The target was DNA-3-methyladenine glycosylase II from Alphaproteobacteria, a repair enzyme that removes alkylated bases from DNA. Its binding site combined an exposed helix face, neighboring loops and a patch rich in arginine and lysine.

Target sequence: MASDRLTSHPALLQALQCLDQQDGQLAAARAQFGNPPDRFEPAQFSSLVRIILGQQISRQVAVALWGRMSEQGLTDAQALAPLPYENLQSIGLSRRKAEYIIDLARAETNGELNLTELNKADSETFTTKLISYRGIGGWTVSNYRLFCLADFNAWPGNDLALMEAVKRLKHLDQRPSHTEMDRFADGWHPYRGAAALMLWHLYSCLVRDGTPTG

Starting design, a 72-residue minibinder: QITADQIFALAAAHDDANDDDDGDGNGGGLTDAEIDDRMVSLLRKKYPAIFSDMSPDDIWAYVDAILEAWRQ

In silico complex, binder last:
């Protein structure tokens, strides 16, 4: 928690410096609110499970459920693959997520998925392989690439916090549409992921400080 | 007072009721605010004696307290 206040990731710091030159409003936001926190995770199977777990549930619930899985040692493919789906449901996961996670663990243990090798692949190969699994789409892939692979040009796309942050950053009357967000992101290439991290940080600072939007 | 297990069960039941299996982690465009509003609505419906008169902020403070206590 306290360690979340500053990033030490050198490639991120370089990307943020470049973004300062590309977008003066992002530069001003970074000067005011500081760097995004260091939230990077190892590029490993358990990190992918954690991202899947967080789909479509509130962060507070996701954090608590992950803690429950971690306490029981149910975070790696070898521990998960032999489980019946009901074991994850009894922890508190939905049936859908229990199926996604255990089926993915079985693919990893039987070699159909080789995440270690896939981590080394280019973005297109990585994305194509992972979205082939039920329960994994573009949002999950982008989050893994950003937080686990440090791909600072990965773009999370359809994310409410990013849309709200851009609305505030650019002084817009309404949240940008998905298409308008992609146009803003084009201007941040090749550091779109670093921009997303800064925008999430901006959102967190504005919401955590309790500042009303209206 | 409700338990952490009751909170997890409510979230899980709703997640299972969603028959969209597209694999996009945001459920075809649901925002974080929509996800949070959904959970508030579910809590009010299932446990109205506790939550029907609470603001969303008060509901989340209540839930956070339960989940923090459970983790300790």
């Amino acid at each position: 928690m306290a360690s979340d206040r500053l990033t030490s990731h050198p490639a991120l710091l370089q990307a943020l410096q470049c973004l300062d030159q590309q977008d003066g409003q992002l530069a001003a936001a970074r000067a005011q609110f500081g760097n995004p926190p260091d939230r990077f995770e190892p590029a490993q199977f358990s990190s992918l499970v954690r991202i899947i777990l967080g789909q479509q549930i509130s962060r507070q619930v996701a954090v608590a459920l992950w803690g429950r899985m971690s306490e029981q040692g149910l975070t790696d493919a070898q521990a998960l693959a032999p489980l019946p789906y009901e074991n994850l449901q009894s922890i508190g996961l939905s049936r859908r997520k229990a199926e996604y996670i255990i089926d993915l663990a079985r693919a990893e243990t039987n070699g159909e998925l080789n995440l270690t090798e896939l981590n080394k692949a280019d973005s297109e190969t990585f994305t194509t392989k992972l979205i082939s699994y039920r329960g994994i789409g573009g949002w999950t892939v982008s989050n893994y690439r950003l937080f686990c692979l440090a791909d600072f040009n990965a773009w999370p796309g359809n994310d409410l916090a990013l849309m709200e942050a851009v609305k505030r950053l650019k002084h817009l009357d309404q949240r940008p549409s998905h298409t308008e967000m992609d146009r803003f992101a084009d201007g941040w290439h090749p550091y779109r992921g670093a921009a997303a991290l800064m925008l999430w940080h901006l959102y967190s600072c504005l919401v955590r400080d309790g500042t009303p939007t209206g | 007072q409700i338990t952490a297990d009751q909170i997890f069960a409510l979230a899980a039941a709703h997640d299972d009721a969603n028959d969209d299996d597209d694999g996009d982690g945001n459920g075809g465009g649901l925002t974080d605010a929509e996800i949070d509003d959904r959970m508030v609505s579910l809590l009010r419906k299932k446990y109205p004696a506790i939550f029907s008169d609470m603001s969303p902020d008060d509901i989340w403070a209540y839930v956070d307290a339960i989940l923090e206590a459970w983790r300790q």

All structures and binding effects described here were predicted by computation, not measured in experiments.

In the starting model, the binder's first helix laid Phe8 against target Val61, Ala64, Leu65 and Arg68, and brought Asp15 and Asp16 to the target's basic stretch from Ser94 to Lys97. A long binder loop ran past target Trp139 and Leu160. The binder's second helix met target Gln56 through Ser58, and its fourth lay along target Gln60, Ala64 and Arg68. A script chose each swap and applied it to the best design so far, the incumbent.

Trial 1 made G27R in the binder's long loop, and the ranking stayed about level. Gly27 had grazed target Gln56, and the arginine only brushed Gln56 and Asn158. The added charge found no firm partner, and the swap was dropped.

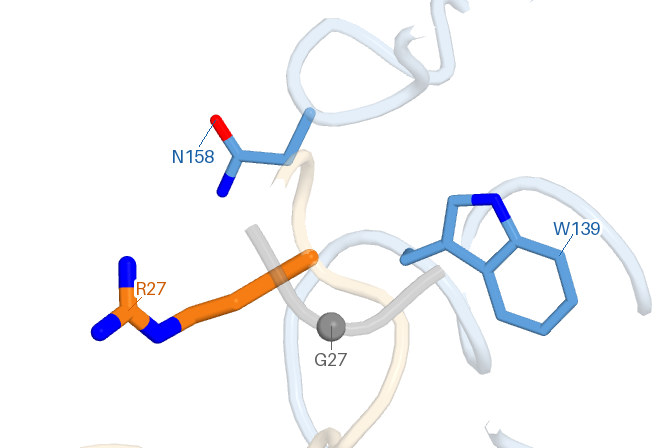
G27R near target Trp139 and Asn158, with the old binder laid onto the new pose, the old residue in gray, the new one in orange and target residues in blue. Throughout, dashed lines are the polar contacts of just the one model drawn; the text goes by what most predictions agree on, which may be fewer bonds.

Trial 2, R38H in the second helix, was computed to be neutral. Arg38 had hydrogen-bonded to the backbone of target Gln56, whereas the shorter histidine made no lasting contact. That bond apparently counted for little in this design. The incumbent kept its arginine.

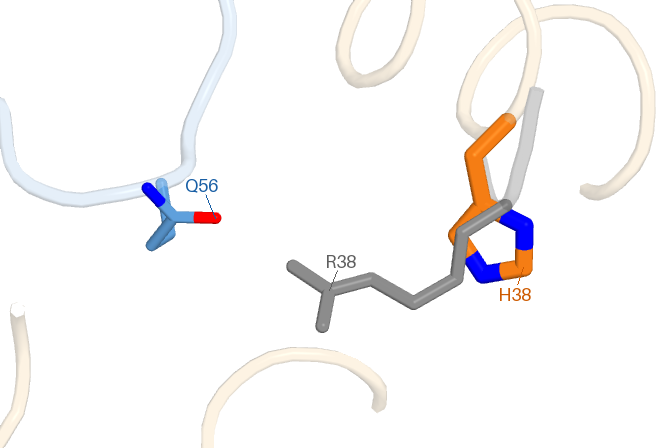
R38H beside target Gln56.

Trial 3 put L67T in the fourth helix and was expected neither to help nor to hurt. Leu67 had rested against target Gln60 and Ala64, while the smaller threonine only skimmed Ala64. Binder Trp70 also left target Arg68, but binder Asp15 gained contact with target Ile57, and binder Asp64 a hydrogen bond to target Gln60. Gains and losses may have cancelled, and the swap was not kept.

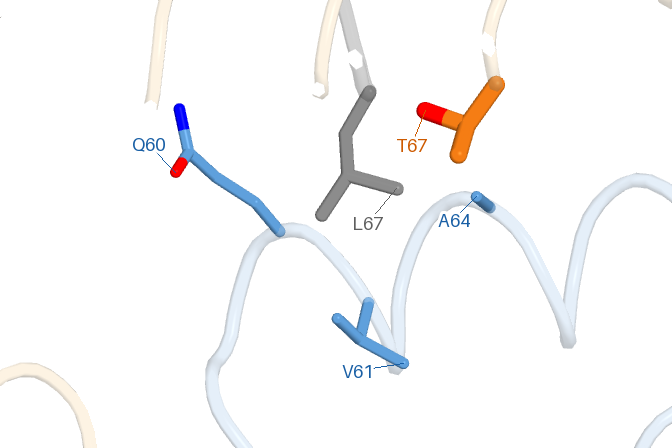
L67T with target Gln60, Val61 and Ala64.

In trial 4, N18L at the end of the first helix ranked better. Asn18 had hydrogen-bonded to target Arg96 through its backbone, and the leucine instead lay against target Gln56. A nonpolar side chain covering part of that glutamine was probably worth more than the lost bond. The Leu18 design became the incumbent.

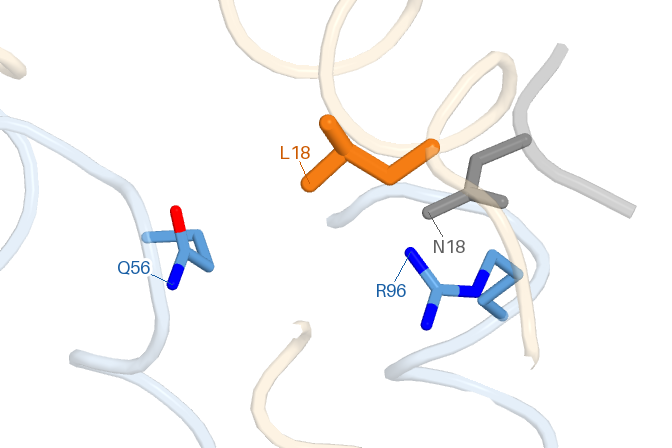
N18L with target Gln56 and Arg96.

Trial 5, I35N in the second helix, was computed to be unfavorable. Ile35 had nestled against target Gln56, Ile57 and Ser58. Asparagine still touched Gln56 and Ile57 and added a hydrogen bond to the Ile57 backbone, but it lost Ser58, and binder Asp36 lost its hydrogen bond to that serine too. The new polar bond seemed a poor trade for the hydrophobic fit and the hold on Ser58, so Ile35 stayed.

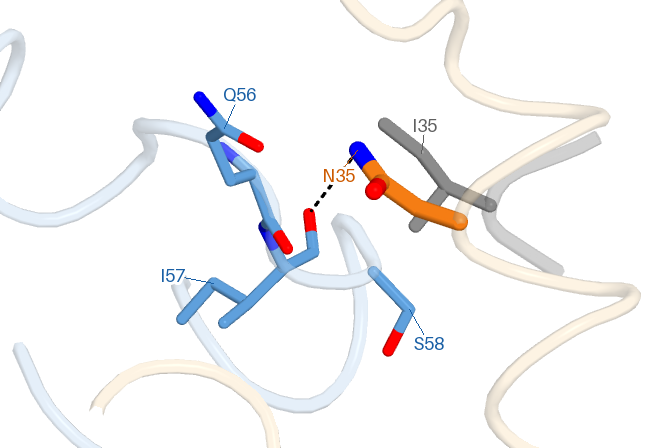
I35N alongside target Gln56, Ile57 and Ser58.

Trial 6 tried M39S in the same helix and ranked about even with the incumbent. Both side chains had only glancing contact with target Ser58. Elsewhere, binder Thr31 and Glu34 reached target Ala161 and Leu160, respectively, and binder Arg38 gained a hydrogen bond to target Gln56. Those gains were perhaps offset as binder Asp15 lost its salt bridge to target Lys97, and binder Asp36 its bond to Ser58. Met39 was retained.

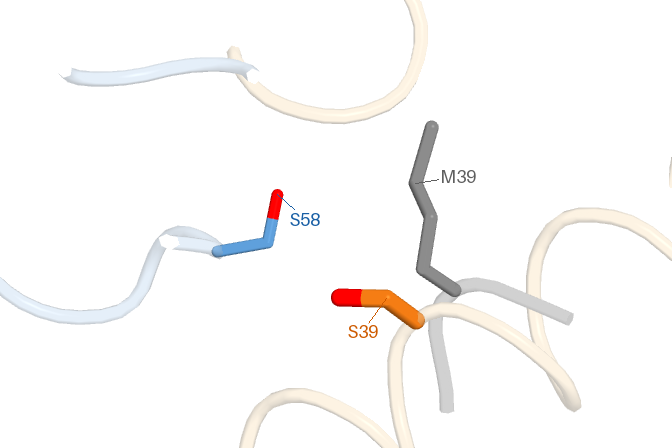
M39S near target Ser58.

Trial 7 introduced N26D in the long loop, a swap computed to be favorable. Asn26 had only brushed target Trp139. The aspartate settled against target Gln55, Gly137 and Trp139, hydrogen-bonding to the backbones of Gly137, Trp139 and Thr140 and to the Thr140 side chain. These residues lay around the start of a target helix, where exposed backbone NH groups typically welcome a negative charge, which plausibly explained the advantage over a neutral amide of similar size.

The surrounding binder loop engaged as well. Although Asp24 lost touch with target Gly137, the Gly25 backbone bonded to target Gln56, Gly28 formed a backbone-to-backbone hydrogen bond with target Leu160, and Thr31 met target Ala161. Asp26 joined Leu18 in the incumbent.

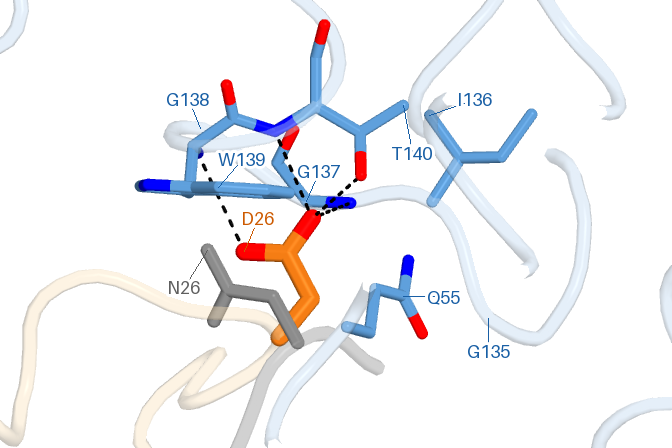
N26D with target Gln55 and the stretch from Gly135 to Thr140.

Trial 8, D37A in the second helix, left the ranking essentially unchanged. Neither residue held a contact with the target, and binder Phe8 slipped off target Arg68 at no evident cost. The incumbent stood.

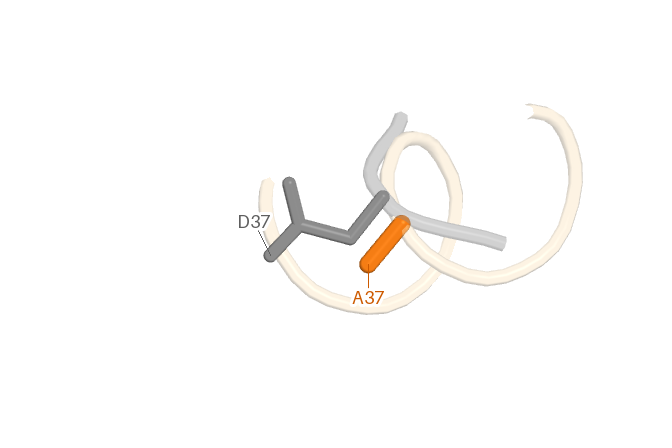
D37A, with no target residue close enough to be drawn.

Trial 9 made D15A in the first helix and ranked far worse. Asp15 had pressed against target Ser94 and Arg96, with a hydrogen bond to Ser94, a bond from its backbone to Arg96 and a salt bridge to Lys97. Alanine merely grazed target Ile57 and Ser94. Binder Gly25, Gly28 and Thr31 also lost their respective hydrogen bonds to target Gln56, Leu160 and Tyr203, suggesting that the aspartate helped position the loop. The swap was rejected.

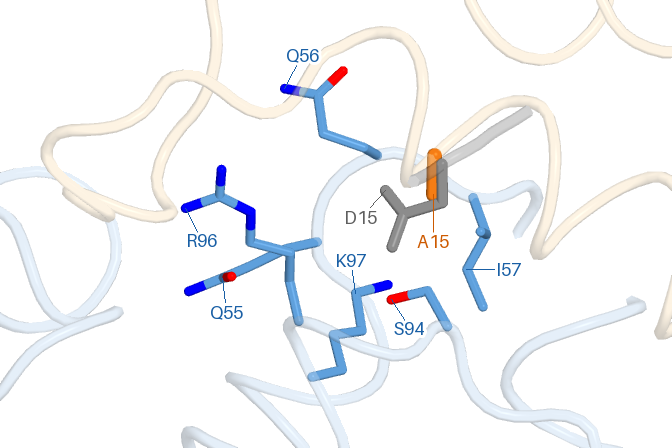
D15A with target Ile57, Ser94, Arg96 and Lys97.

In trial 10, L67F in the fourth helix was expected to help. Leu67 had by then rested only on target Ala64, whereas phenylalanine spread across Gln60, Val61 and Ala64, although binder Phe8 lost contact with target Arg68. Since threonine had been neutral here, leucine probably contributed little, and the broad ring covered surface that neither smaller residue used well. Phe67 was carried forward.

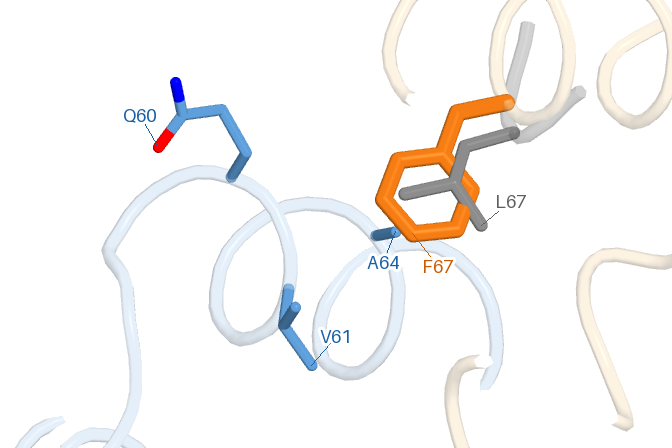
L67F with target Gln60, Val61 and Ala64.

Trial 11, D64E in the fourth helix, made no appreciable computed difference. The longer acid, like the shorter one, stayed at the fringe of target Gln60. A salt bridge appeared between binder Glu34 and target Arg175 without lifting the ranking, and Asp64 remained.

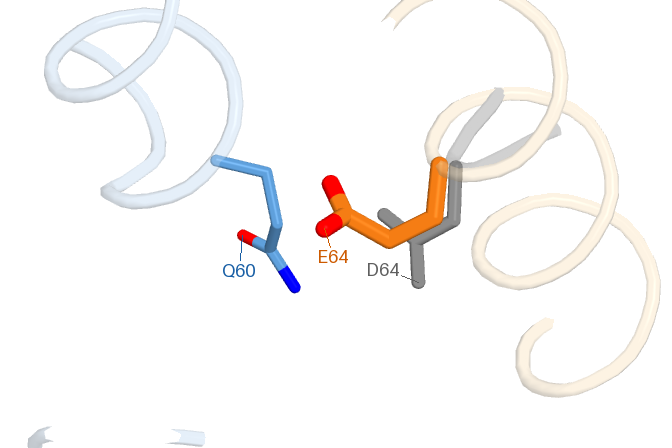
D64E beside target Gln60.

Trial 12 applied D15A to the incumbent now carrying Phe67, and it was computed to be strongly unfavorable. The aspartate's hydrogen bonds to target Ser94 and Arg96 and salt bridges to Arg96 and Lys97 gave way to faint contacts with Gln56, Ile57 and Lys97. Binder Asp16 picked up a bond to target Ser94, and binder Asp19 reached target Arg96 and Tyr100. However, binder Asp20, Gly28 and Thr31 lost their respective contacts with target Tyr100, Leu160 and Ala161. Nearby acids apparently could not stand in for Asp15, which stayed.

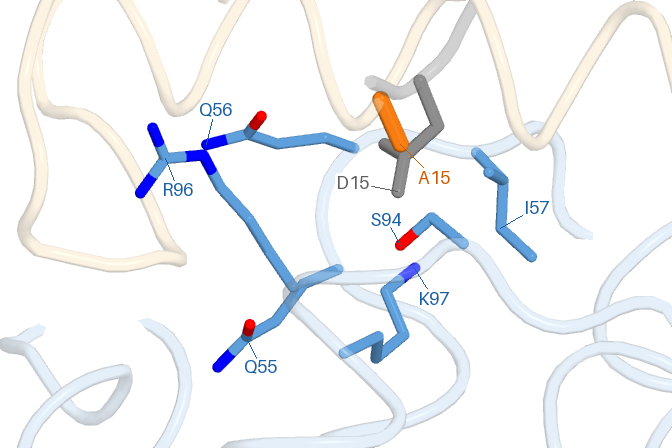
D15A with target Gln56, Ile57, Ser94, Arg96 and Lys97.

Trial 13 placed A33M in the second helix and ranked worse. Ala33 had lightly touched target Tyr203 and Arg208, and methionine kept only the slight Tyr203 contact. Hydrogen bonds from binder Thr31 to target Tyr203 and from binder Asp20 to target Tyr100 disappeared. The extra bulk may have shifted the loop, though the residue's own contacts explained little. The swap was discarded.

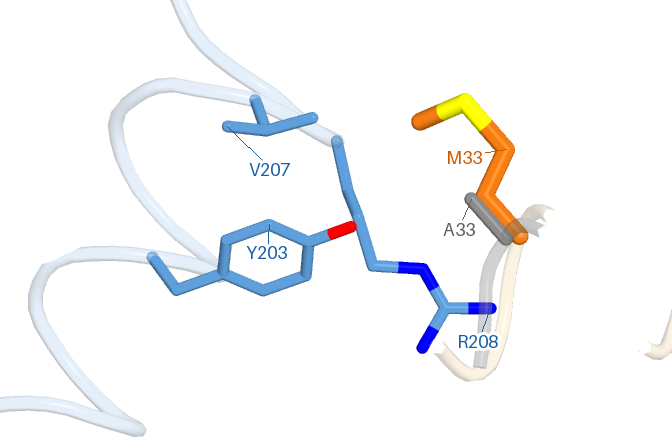
A33M near target Tyr203, Val207 and Arg208.

Trial 14, D36S in the second helix, was expected to hurt badly. Asp36 had hydrogen-bonded to target Ser58, and the shorter, uncharged serine found no stable partner. Binder Asp24 gained contact with target Gly137, but binder Asp20, Gly28 and Thr31 lost their respective bonds to target Tyr100, Leu160 and Tyr203. The carboxylate probably steadied the binder well beyond its own contact, and the incumbent kept it.

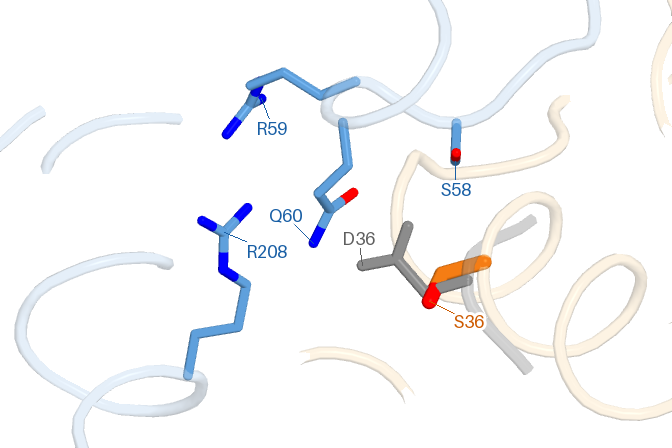
D36S with target Ser58, Arg59, Gln60 and Arg208.

Trial 15 made W70D in the fourth helix, and the design ranked better. Trp70 had leaned on target Ala64 and Arg68. The aspartate formed a salt bridge with Arg68, and binder Phe8 regained its contact with that arginine. Charge pairing seemed to suit this spot better than a bulky ring, perhaps also by leaving the arginine free to lie against Phe8. Asp70 entered the incumbent.

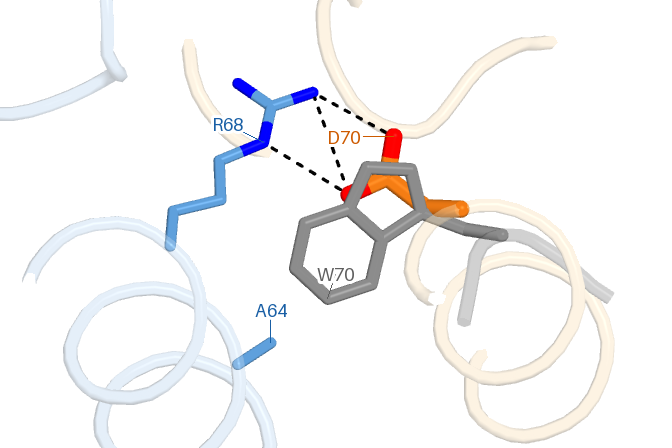
W70D with target Ala64 and Arg68.

In trial 16, D64N in the fourth helix was computed to be neutral. Asparagine skimmed target Gln60 just as aspartate had. Together with D64E, this suggested that modest changes in length or charge mattered little here. The incumbent was unchanged.

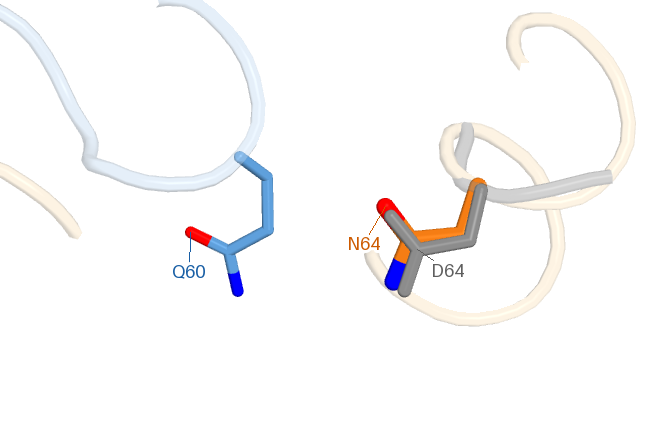
D64N beside target Gln60.

Trial 17, D15W in the first helix, ranked far worse. In this incumbent, Asp15 had sat against target Ser94 and Arg96, hydrogen-bonding to the serine and, through its backbone, to the arginine. Tryptophan lay against target Gln55, Gln56 and Lys97 without those bonds. Binder Asp16 lost its packing against target Ser94 and Arg95, and binder Arg38 its bond to the target Gln56 backbone. With both a small and a large replacement faring badly, the position appeared to need aspartate's compact, charged side chain. The swap was rejected.

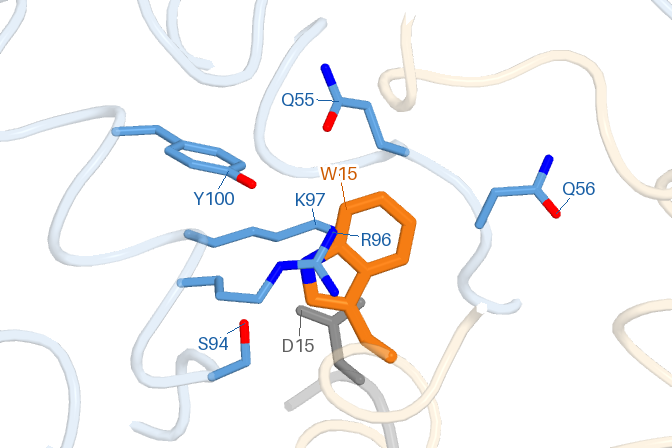
D15W with target Gln55, Gln56, Ser94, Arg96 and Lys97.

The best design overall carried N18L, N26D, L67F and W70D. It ranked far better than the start, and its interface was predicted with confidence.

Final sequence: QITADQIFALAAAHDDALDDDDGDGDGGGLTDAEIDDRMVSLLRKKYPAIFSDMSPDDIWAYVDAIFEADRQ

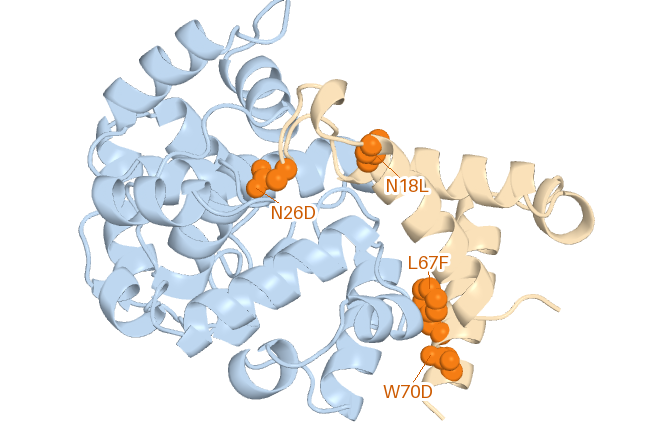
The whole final complex, with the target in pale blue, the binder in pale orange and the side chains changed by N18L, N26D, L67F and W70D as orange spheres.

The predictions favored a binder with carboxylates placed at specific polar sites on this target: Asp15 at target Ser94 and its basic neighbors, Asp26 at the target backbone from Gly137 to Thr140, Asp36 at target Ser58, and Asp70 at target Arg68. Between these they favored nonpolar side chains, with binder Leu18 on target Gln56, Ile35 on target Gln56 and Ile57, and the Phe67 ring across target Gln60, Val61 and Ala64. Binder Asp5, Phe8, Ala12, Asp16, Gly28, Thr31 and Trp60 also lined the final interface but were never varied.

The swaps tried at binder positions 27, 37, 38, 39 and 64 offered no predicted gain. The predictions argued most strongly against replacing Asp15 or Asp36, and also against a polar residue at 35 or extra bulk at 33. Several unfavorable swaps broke contacts far from the edited residue, so the models appeared to favor changes that fit locally while leaving the long loop seated against target Leu160 and Tyr203.